A nanobody at this site has to cover exposed aromatic and proline rings while satisfying the acidic side chains and backbone polar groups beside them. The site lies where a helix gives way to a strand in a putative bacterial tRNA (cytidine(34)-2'-O)-methyltransferase.

Target sequence: MHIVLVEPEIPQNTGSIARLAAATGSPLHLVGELGFSLEDRYLKRAGLDYWPFVDLYTHDDFADFVAEVEPSALFGFSTHAQRSYTEARYNEGDALIFGSESRGLPAELKQSLDPLWHIPMPGTGVRSLNLANAVSIVLYEGLRQLAVV

Starting nanobody sequence: QVQLQESGGGLVQAGGSLRLSCATSTHLDDDWVVAWFRQAPGKEREFVAVLLFNSGTTDYANSVKNRFTISRDNAKNTVYLQMNSLKPEDTAVYYCAANLLGPSVGRPERYDNWGQGTQVTVSS

Co-folded model of the target and the binder:
Amino acid sequence: MHIVLVEPEIPQNTGSIARLAAATGSPLHLVGELGFSLEDRYLKRAGLDYWPFVDLYTHDDFADFVAEVEPSALFGFSTHAQRSYTEARYNEGDALIFGSESRGLPAELKQSLDPLWHIPMPGTGVRSLNLANAVSIVLYEGLRQLAVV
Amino acid sequence: QVQLQESGGGLVQAGGSLRLSCATSTHLDDDWVVAWFRQAPGKEREFVAVLLFNSGTTDYANSVKNRFTISRDNAKNTVYLQMNSLKPEDTAVYYCAANLLGPSVGRPERYDNWGQGTQVTVSS
């Protein structure tokens, strides 16, 4: 399954997701403008021993991602969506698509990805999950459906 | 700019062993990664093994795991690939490659420095 981050802003979240990607053998795609530099010496020297083993791709925009990768299906995630992430049927080659930490998915992309999916949050006191946590939850539901885990 | 030269290839019977060498033109410090790739006729280059200089961490393709060992000798500026229990499907041209540390170390496209290759032929 492909992990896709559209315009990620916080390097620590991308770093955590990269570790998850390496651990699961999932390609990681960074799309559009990043809020940080991939050549940041802190990223390279922060003891990220797993970074060499991340299957990392960068794309100038989402259209380039789709054209180059040709994912089997596209699943966009948003806190405002009505359908639970567990209701989706995941297959190999599918793309799991997440927006930026501050703005979520761009409006045009949300429209093209309809229907969107969400992670139910039965508690109160928070409005959204941390990006890395959201990716982990959805990825492992997909892997569970594929009988990989 | 780093020049790499492989040696140690040849003809060997199935079940045999070979040790390949990759000599570097200059000393490579801890910021470097060296990997071995191979290419069989009519196939793409495929990952074989990698050594991260900063940690000594190694990784291997599933097809060679527990049969091949990558190592280095800093005093000789040389990286080795010890190949044991060789099979006819190991027949290929073997290349060493080097780059500064970065993601995707198993992908040939990420390496800027390549050797010329050495032929390994495993007869049945």

Residues are numbered sequentially along each chain, not by an antibody scheme. The binder's CDR2 starts against target P52 and F53, and its CDR3 runs along target W51 to Y57. All structures, and every gain, loss or retention of binding, are computed rather than measured. Each mutant is built on the template, meaning the best design so far.

The first mutant is D59S/S104T. Binder D59 rests on target F53, while binder S104 hydrogen-bonds to the backbone of target P52, V54 and L56. The pair is predicted to weaken binding and is not kept. No reliable complex emerges. A β-branched threonine might disturb the backbone pairing, but its effect cannot be separated from that of D59S.

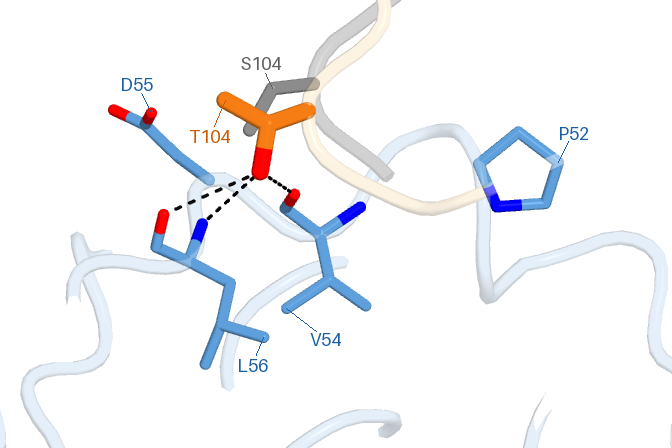
S104T is shown with the old side chain in gray, the new one in orange, and target P52, V54, D55 and L56 in blue. Here and below, any dashes link polar atoms that lie close in one sampled model; the description keeps to bonds found in a majority of the models.

S104N/R110K changes the same backbone-binding serine, along with a CDR3 arginine that grazes target L56. This mutant is a better predicted binder and becomes the template. N104 keeps the main-chain hydrogen bonds with target P52 and V54, still bonds to the L56 backbone, and adds packing against D55 and L56. Binder K110 makes no lasting contact. The longer, still polar asparagine is the likelier contributor, although neither replacement is tested alone.

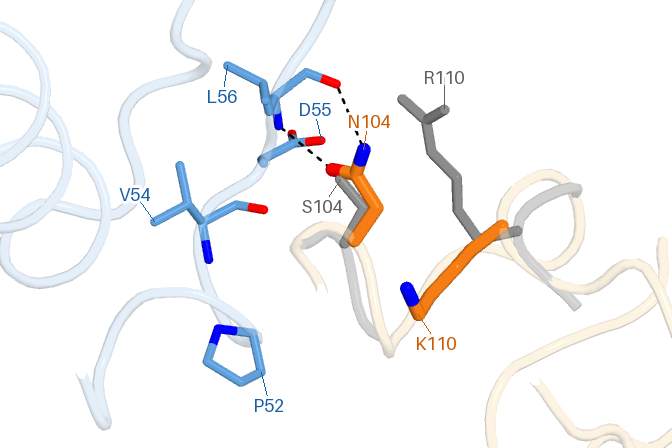
S104N/R110K is shown with target P52, V54, D55 and L56.

L52M/L101Q replaces two binder leucines: L52 in CDR2, which lies against target P52 and F53, and L101 in CDR3, which also meets P52. Affinity is expected to fall sharply, and the template stands. The mutant cannot be placed with confidence. Flexible methionine may fit the two rings less well than leucine, though the glutamine could also be responsible.

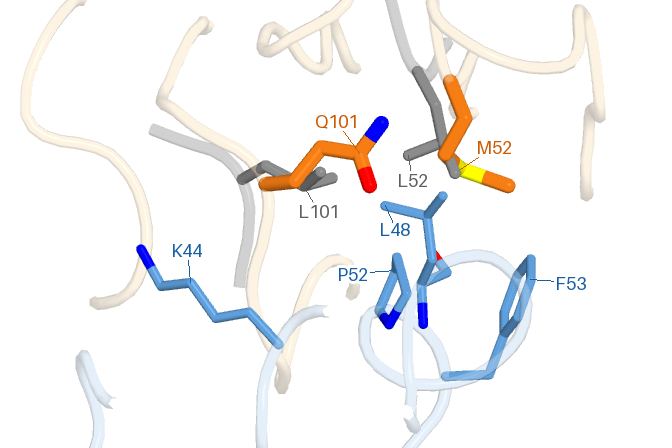
L52M/L101Q is shown with target K44, L48, P52 and F53.

In D59R/L101W/G102R/R107I, the outgoing D59 touches target F53, L101 touches target P52, and G102 skims target W51 and P52. Binder R107 forms a salt bridge with target D55, bonds to the L56 backbone and leans on Y57. The combination is computed to be highly unfavorable and is discarded. With no dependable structure, crowding in CDR3 and removal of the arginine's polar contacts are only possible explanations.

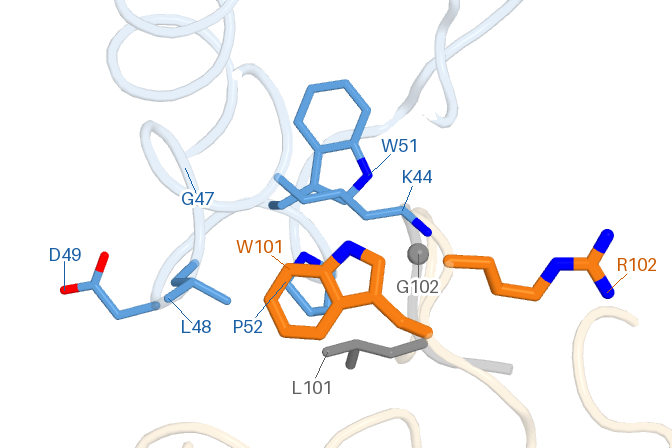
L101W/G102R is shown with target K44, G47, L48, D49, W51 and P52.

T57V/D59W makes two CDR2 residues, both in contact with target F53, more hydrophobic. It is a much poorer predicted binder, with no well-defined placement, and is dropped. Tryptophan may be too large for the space beside that ring, but the valine is not examined separately.

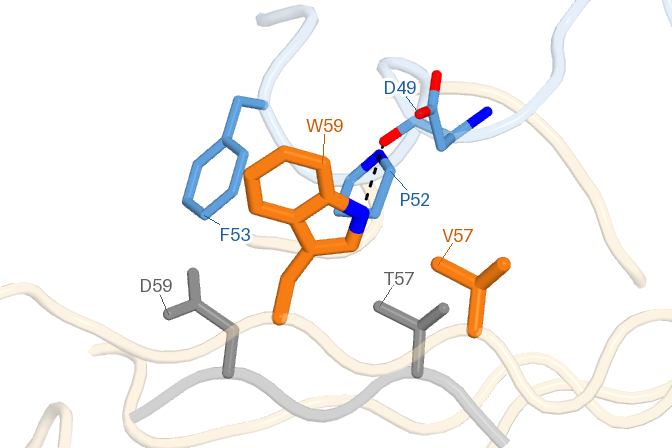
T57V/D59W is shown with target D49, P52 and F53.

G106R puts a long, cationic side chain on a CDR3 glycine that has no persistent target contact. The replacement is expected to enhance affinity and joins the template. R106 lies against target F53 and hydrogen-bonds to its backbone, while binder R107 loses its salt bridge with target D55. Arginine offers both an aliphatic stem and a hydrogen-bonding tip, and its new contacts apparently outweigh that loss.

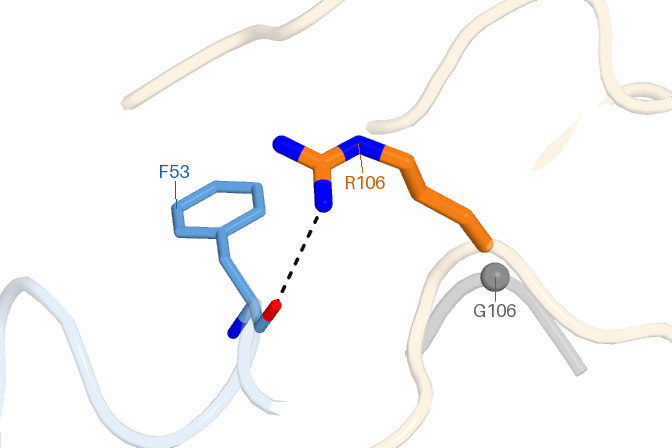
G106R is shown with target F53.

N99K/R107W alters binder N99, which has no regular partner on the target, and binder R107, which now packs against and hydrogen-bonds to target Y57. The pair is predicted to be harmless but brings no clear gain, so the template is unchanged. K99 also stays out of contact. W107 covers target D55 and Y57 and hydrogen-bonds to D55, while binder N104 stops touching D55. One set of contacts seems to be traded for another of similar worth.

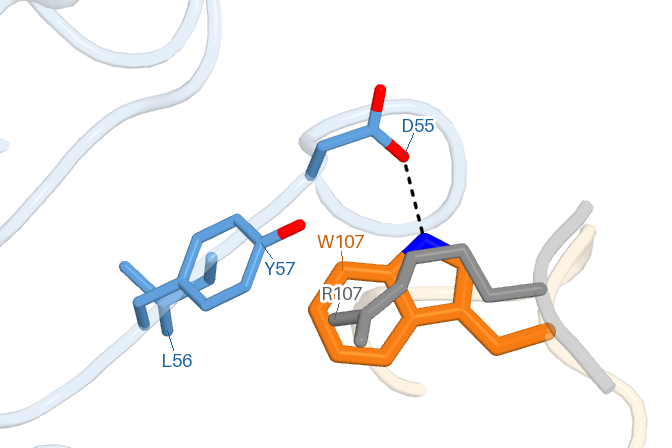
R107W is shown with target D55, L56 and Y57.

T57L/N99K/L101Y/R107W combines that pair with replacements of binder T57, which touches target F53, and binder L101, which touches target P52. Together they are predicted to strengthen binding, and all four are carried forward. L57 reaches target D49 as well as F53. Y101 lies against target K44, W51 and P52 and bonds to the L48 backbone, while binder K99, N104 and W107 behave as in the previous mutant. Salt bridges appear from binder D31 to target K44 and from binder R106 to target D55. Since N99K/R107W alone is neutral, the gain probably involves T57L, L101Y or their interplay with that pair.

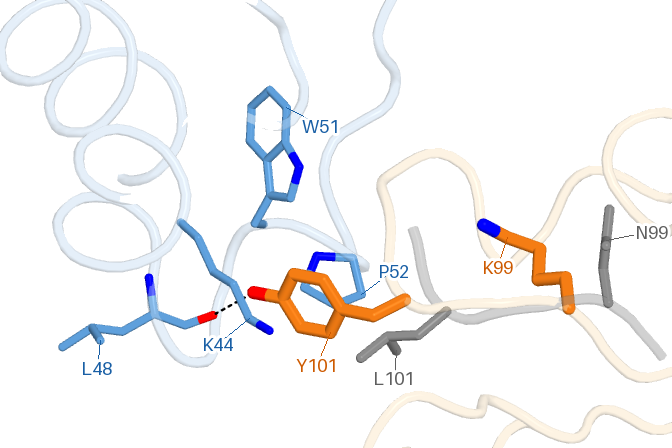
N99K/L101Y is shown with target K44, L48, W51 and P52.

L52F substitutes an aromatic ring for the binder leucine seated on target P52 and F53. It is predicted to be very harmful, so leucine stays. No trustworthy complex is obtained, which suggests that this position needs a particular shape and that hydrophobicity is not enough.

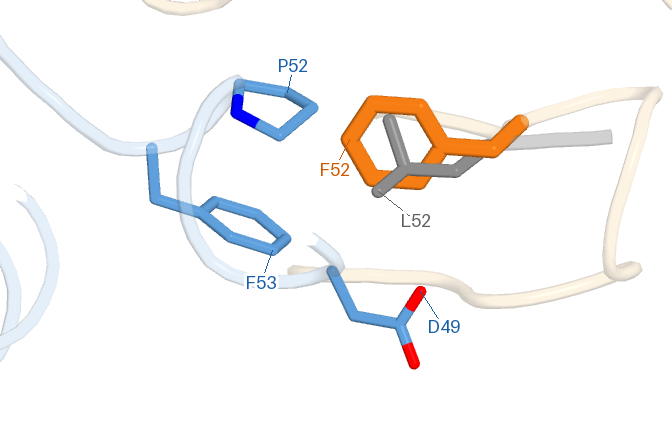
L52F is shown with target D49, P52 and F53.

Y101T exchanges the tyrosine that contacts target K44, W51, P52 and the L48 backbone for a small, β-branched residue. The change is computed to be favorable and enters the template. T101 only brushes target P52, and the salt bridge between binder D31 and target K44 disappears. The contacts do not explain the gain, though threonine may better suit the loop's conformation.

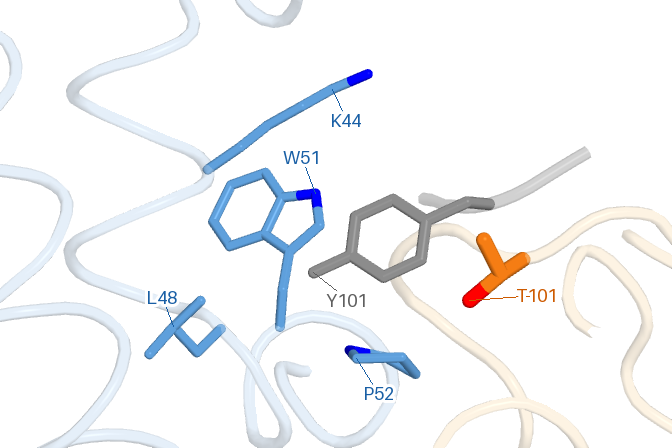
Y101T is shown with target K44, L48, W51 and P52.

P103G removes the CDR3 proline ring that sits against target W51 and L56. This is expected to reduce affinity greatly, and proline is retained. The mutant has no convincing bound arrangement, plausibly because glycine gives up both nonpolar contact and backbone rigidity just before the segment that pairs with the target.

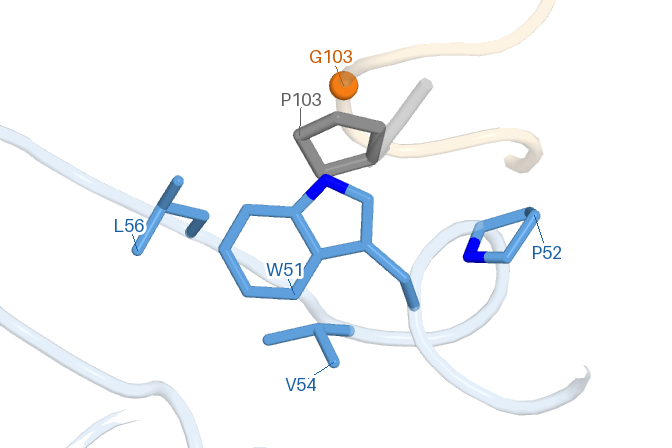
P103G is laid onto the template's pose beside target W51, P52, V54 and L56.

T101R introduces arginine where the binder's threonine lightly touches target P52. The result is a far poorer predicted binder that cannot be positioned reliably, and T101 remains. Size alone is an unlikely cause, because tyrosine is accommodated here. A positive charge near target K44 may be the difficulty.

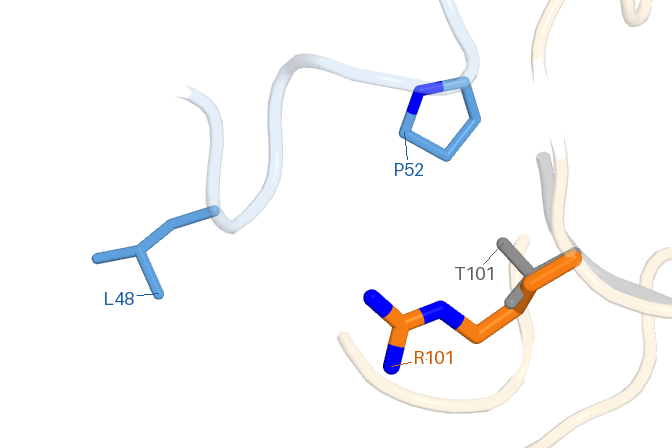
T101R is laid onto the template's pose beside target L48 and P52.

L52E/T101R/G102D/V105N places polar groups at four binder positions. L52 and V105 both rest on target P52 and F53, V105 also pairs with the P52 backbone, and T101 and G102 make only glancing contact with P52. The set is predicted to weaken binding severely and is not adopted. No credible complex results. Polar groups probably suit the two rings poorly, but T101R alone already produces a large predicted loss.

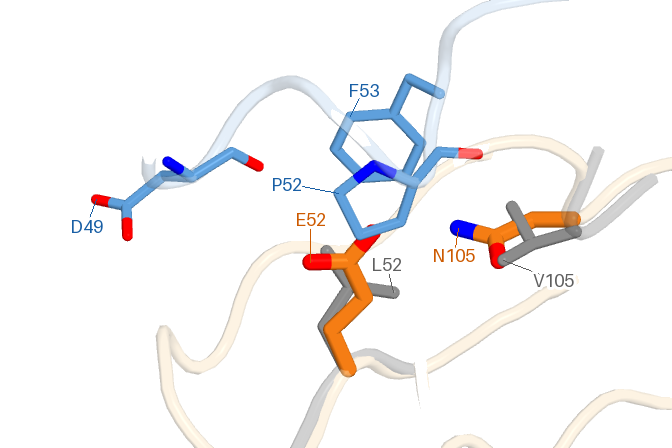
L52E/V105N is laid onto the template's pose beside target D49, P52 and F53.

G102I/P103T puts β-branched residues in place of the binder glycine that grazes target P52 and the proline that meets target W51 and L56. It is computed to be strongly unfavorable, leaving the template as it is. Its binding mode is unresolved. Loss of the proline could suffice, as P103G suggests, and isoleucine may add strain to the loop.

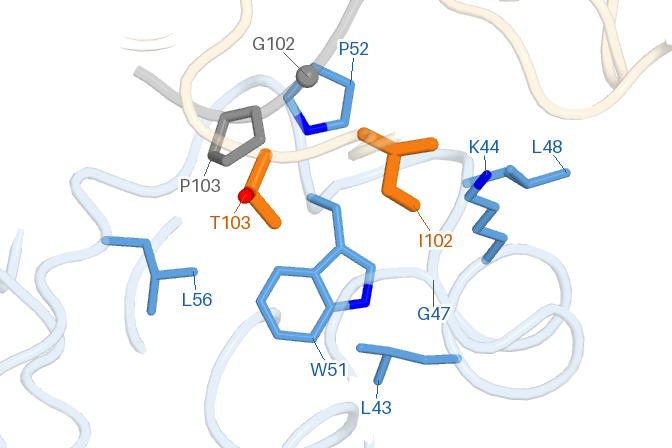
G102I/P103T is shown with target L43, K44, G47, L48, W51, P52 and L56.

L57A trims the CDR2 leucine that spans target D49 and F53. Predicted binding is essentially unchanged, and the template keeps leucine. A57 still touches target F53 but no longer reaches D49, implying that the D49 contact adds little.

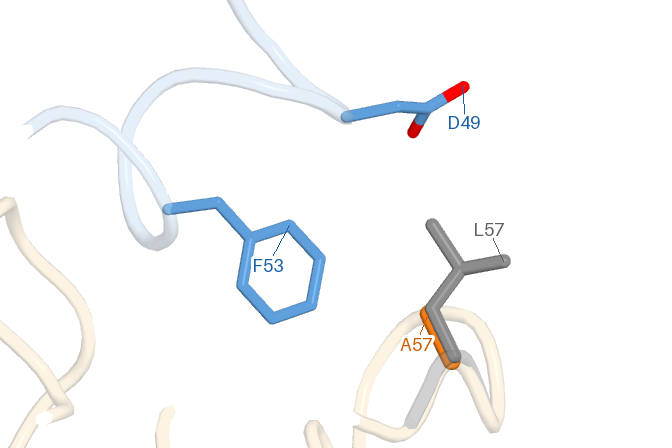
L57A is shown with target D49 and F53.

The best design overall is T57L/N99K/L101T/S104N/G106R/R107W/R110K. It is a far better predicted binder than the starting nanobody, and its interface is modelled with confidence.

Final nanobody sequence: QVQLQESGGGLVQAGGSLRLSCATSTHLDDDWVVAWFRQAPGKEREFVAVLLFNSGLTDYANSVKNRFTISRDNAKNTVYLQMNSLKPEDTAVYYCAAKLTGPNVRWPEKYDNWGQGTQVTVSS

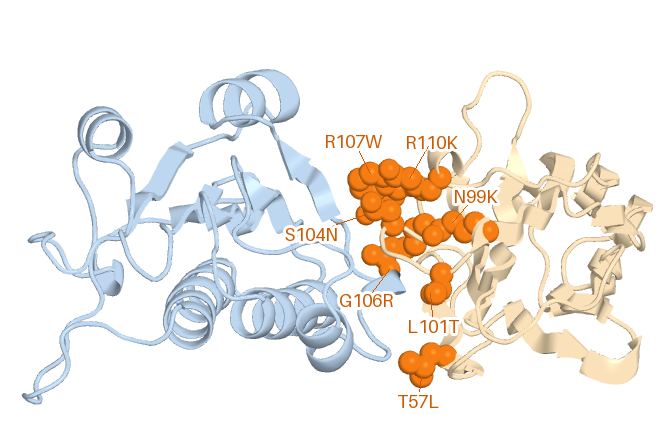
The whole final complex is shown with the target in pale blue, the binder in pale orange, and side chains that differ from the start as orange spheres.

The predictions favor a binder whose CDR3 backbone at positions 104 and 105 pairs with the target backbone at P52 and V54, surrounded by closely fitting nonpolar side chains. These are proline at 103 against target W51 and L56, and leucine at 52 and valine at 105 against target P52 and F53, although the valine is never varied alone. Arginine is favored at binder position 106, where it engages target F53 and, in the final design, D55. Asparagine appears to suit 104, and either arginine or tryptophan serves at 107 beside target D55 and Y57.

At the edges, more contact does not necessarily improve predicted binding: binder position 57 accepts alanine as readily as leucine, and 101 does better with threonine than with tyrosine. The predictions argue most directly against phenylalanine at 52, arginine at 101 and loss of the proline at 103. Replacements of binder D59 and G102 occur only in unfavorable combinations, so those residues are best kept, though the evidence is weaker.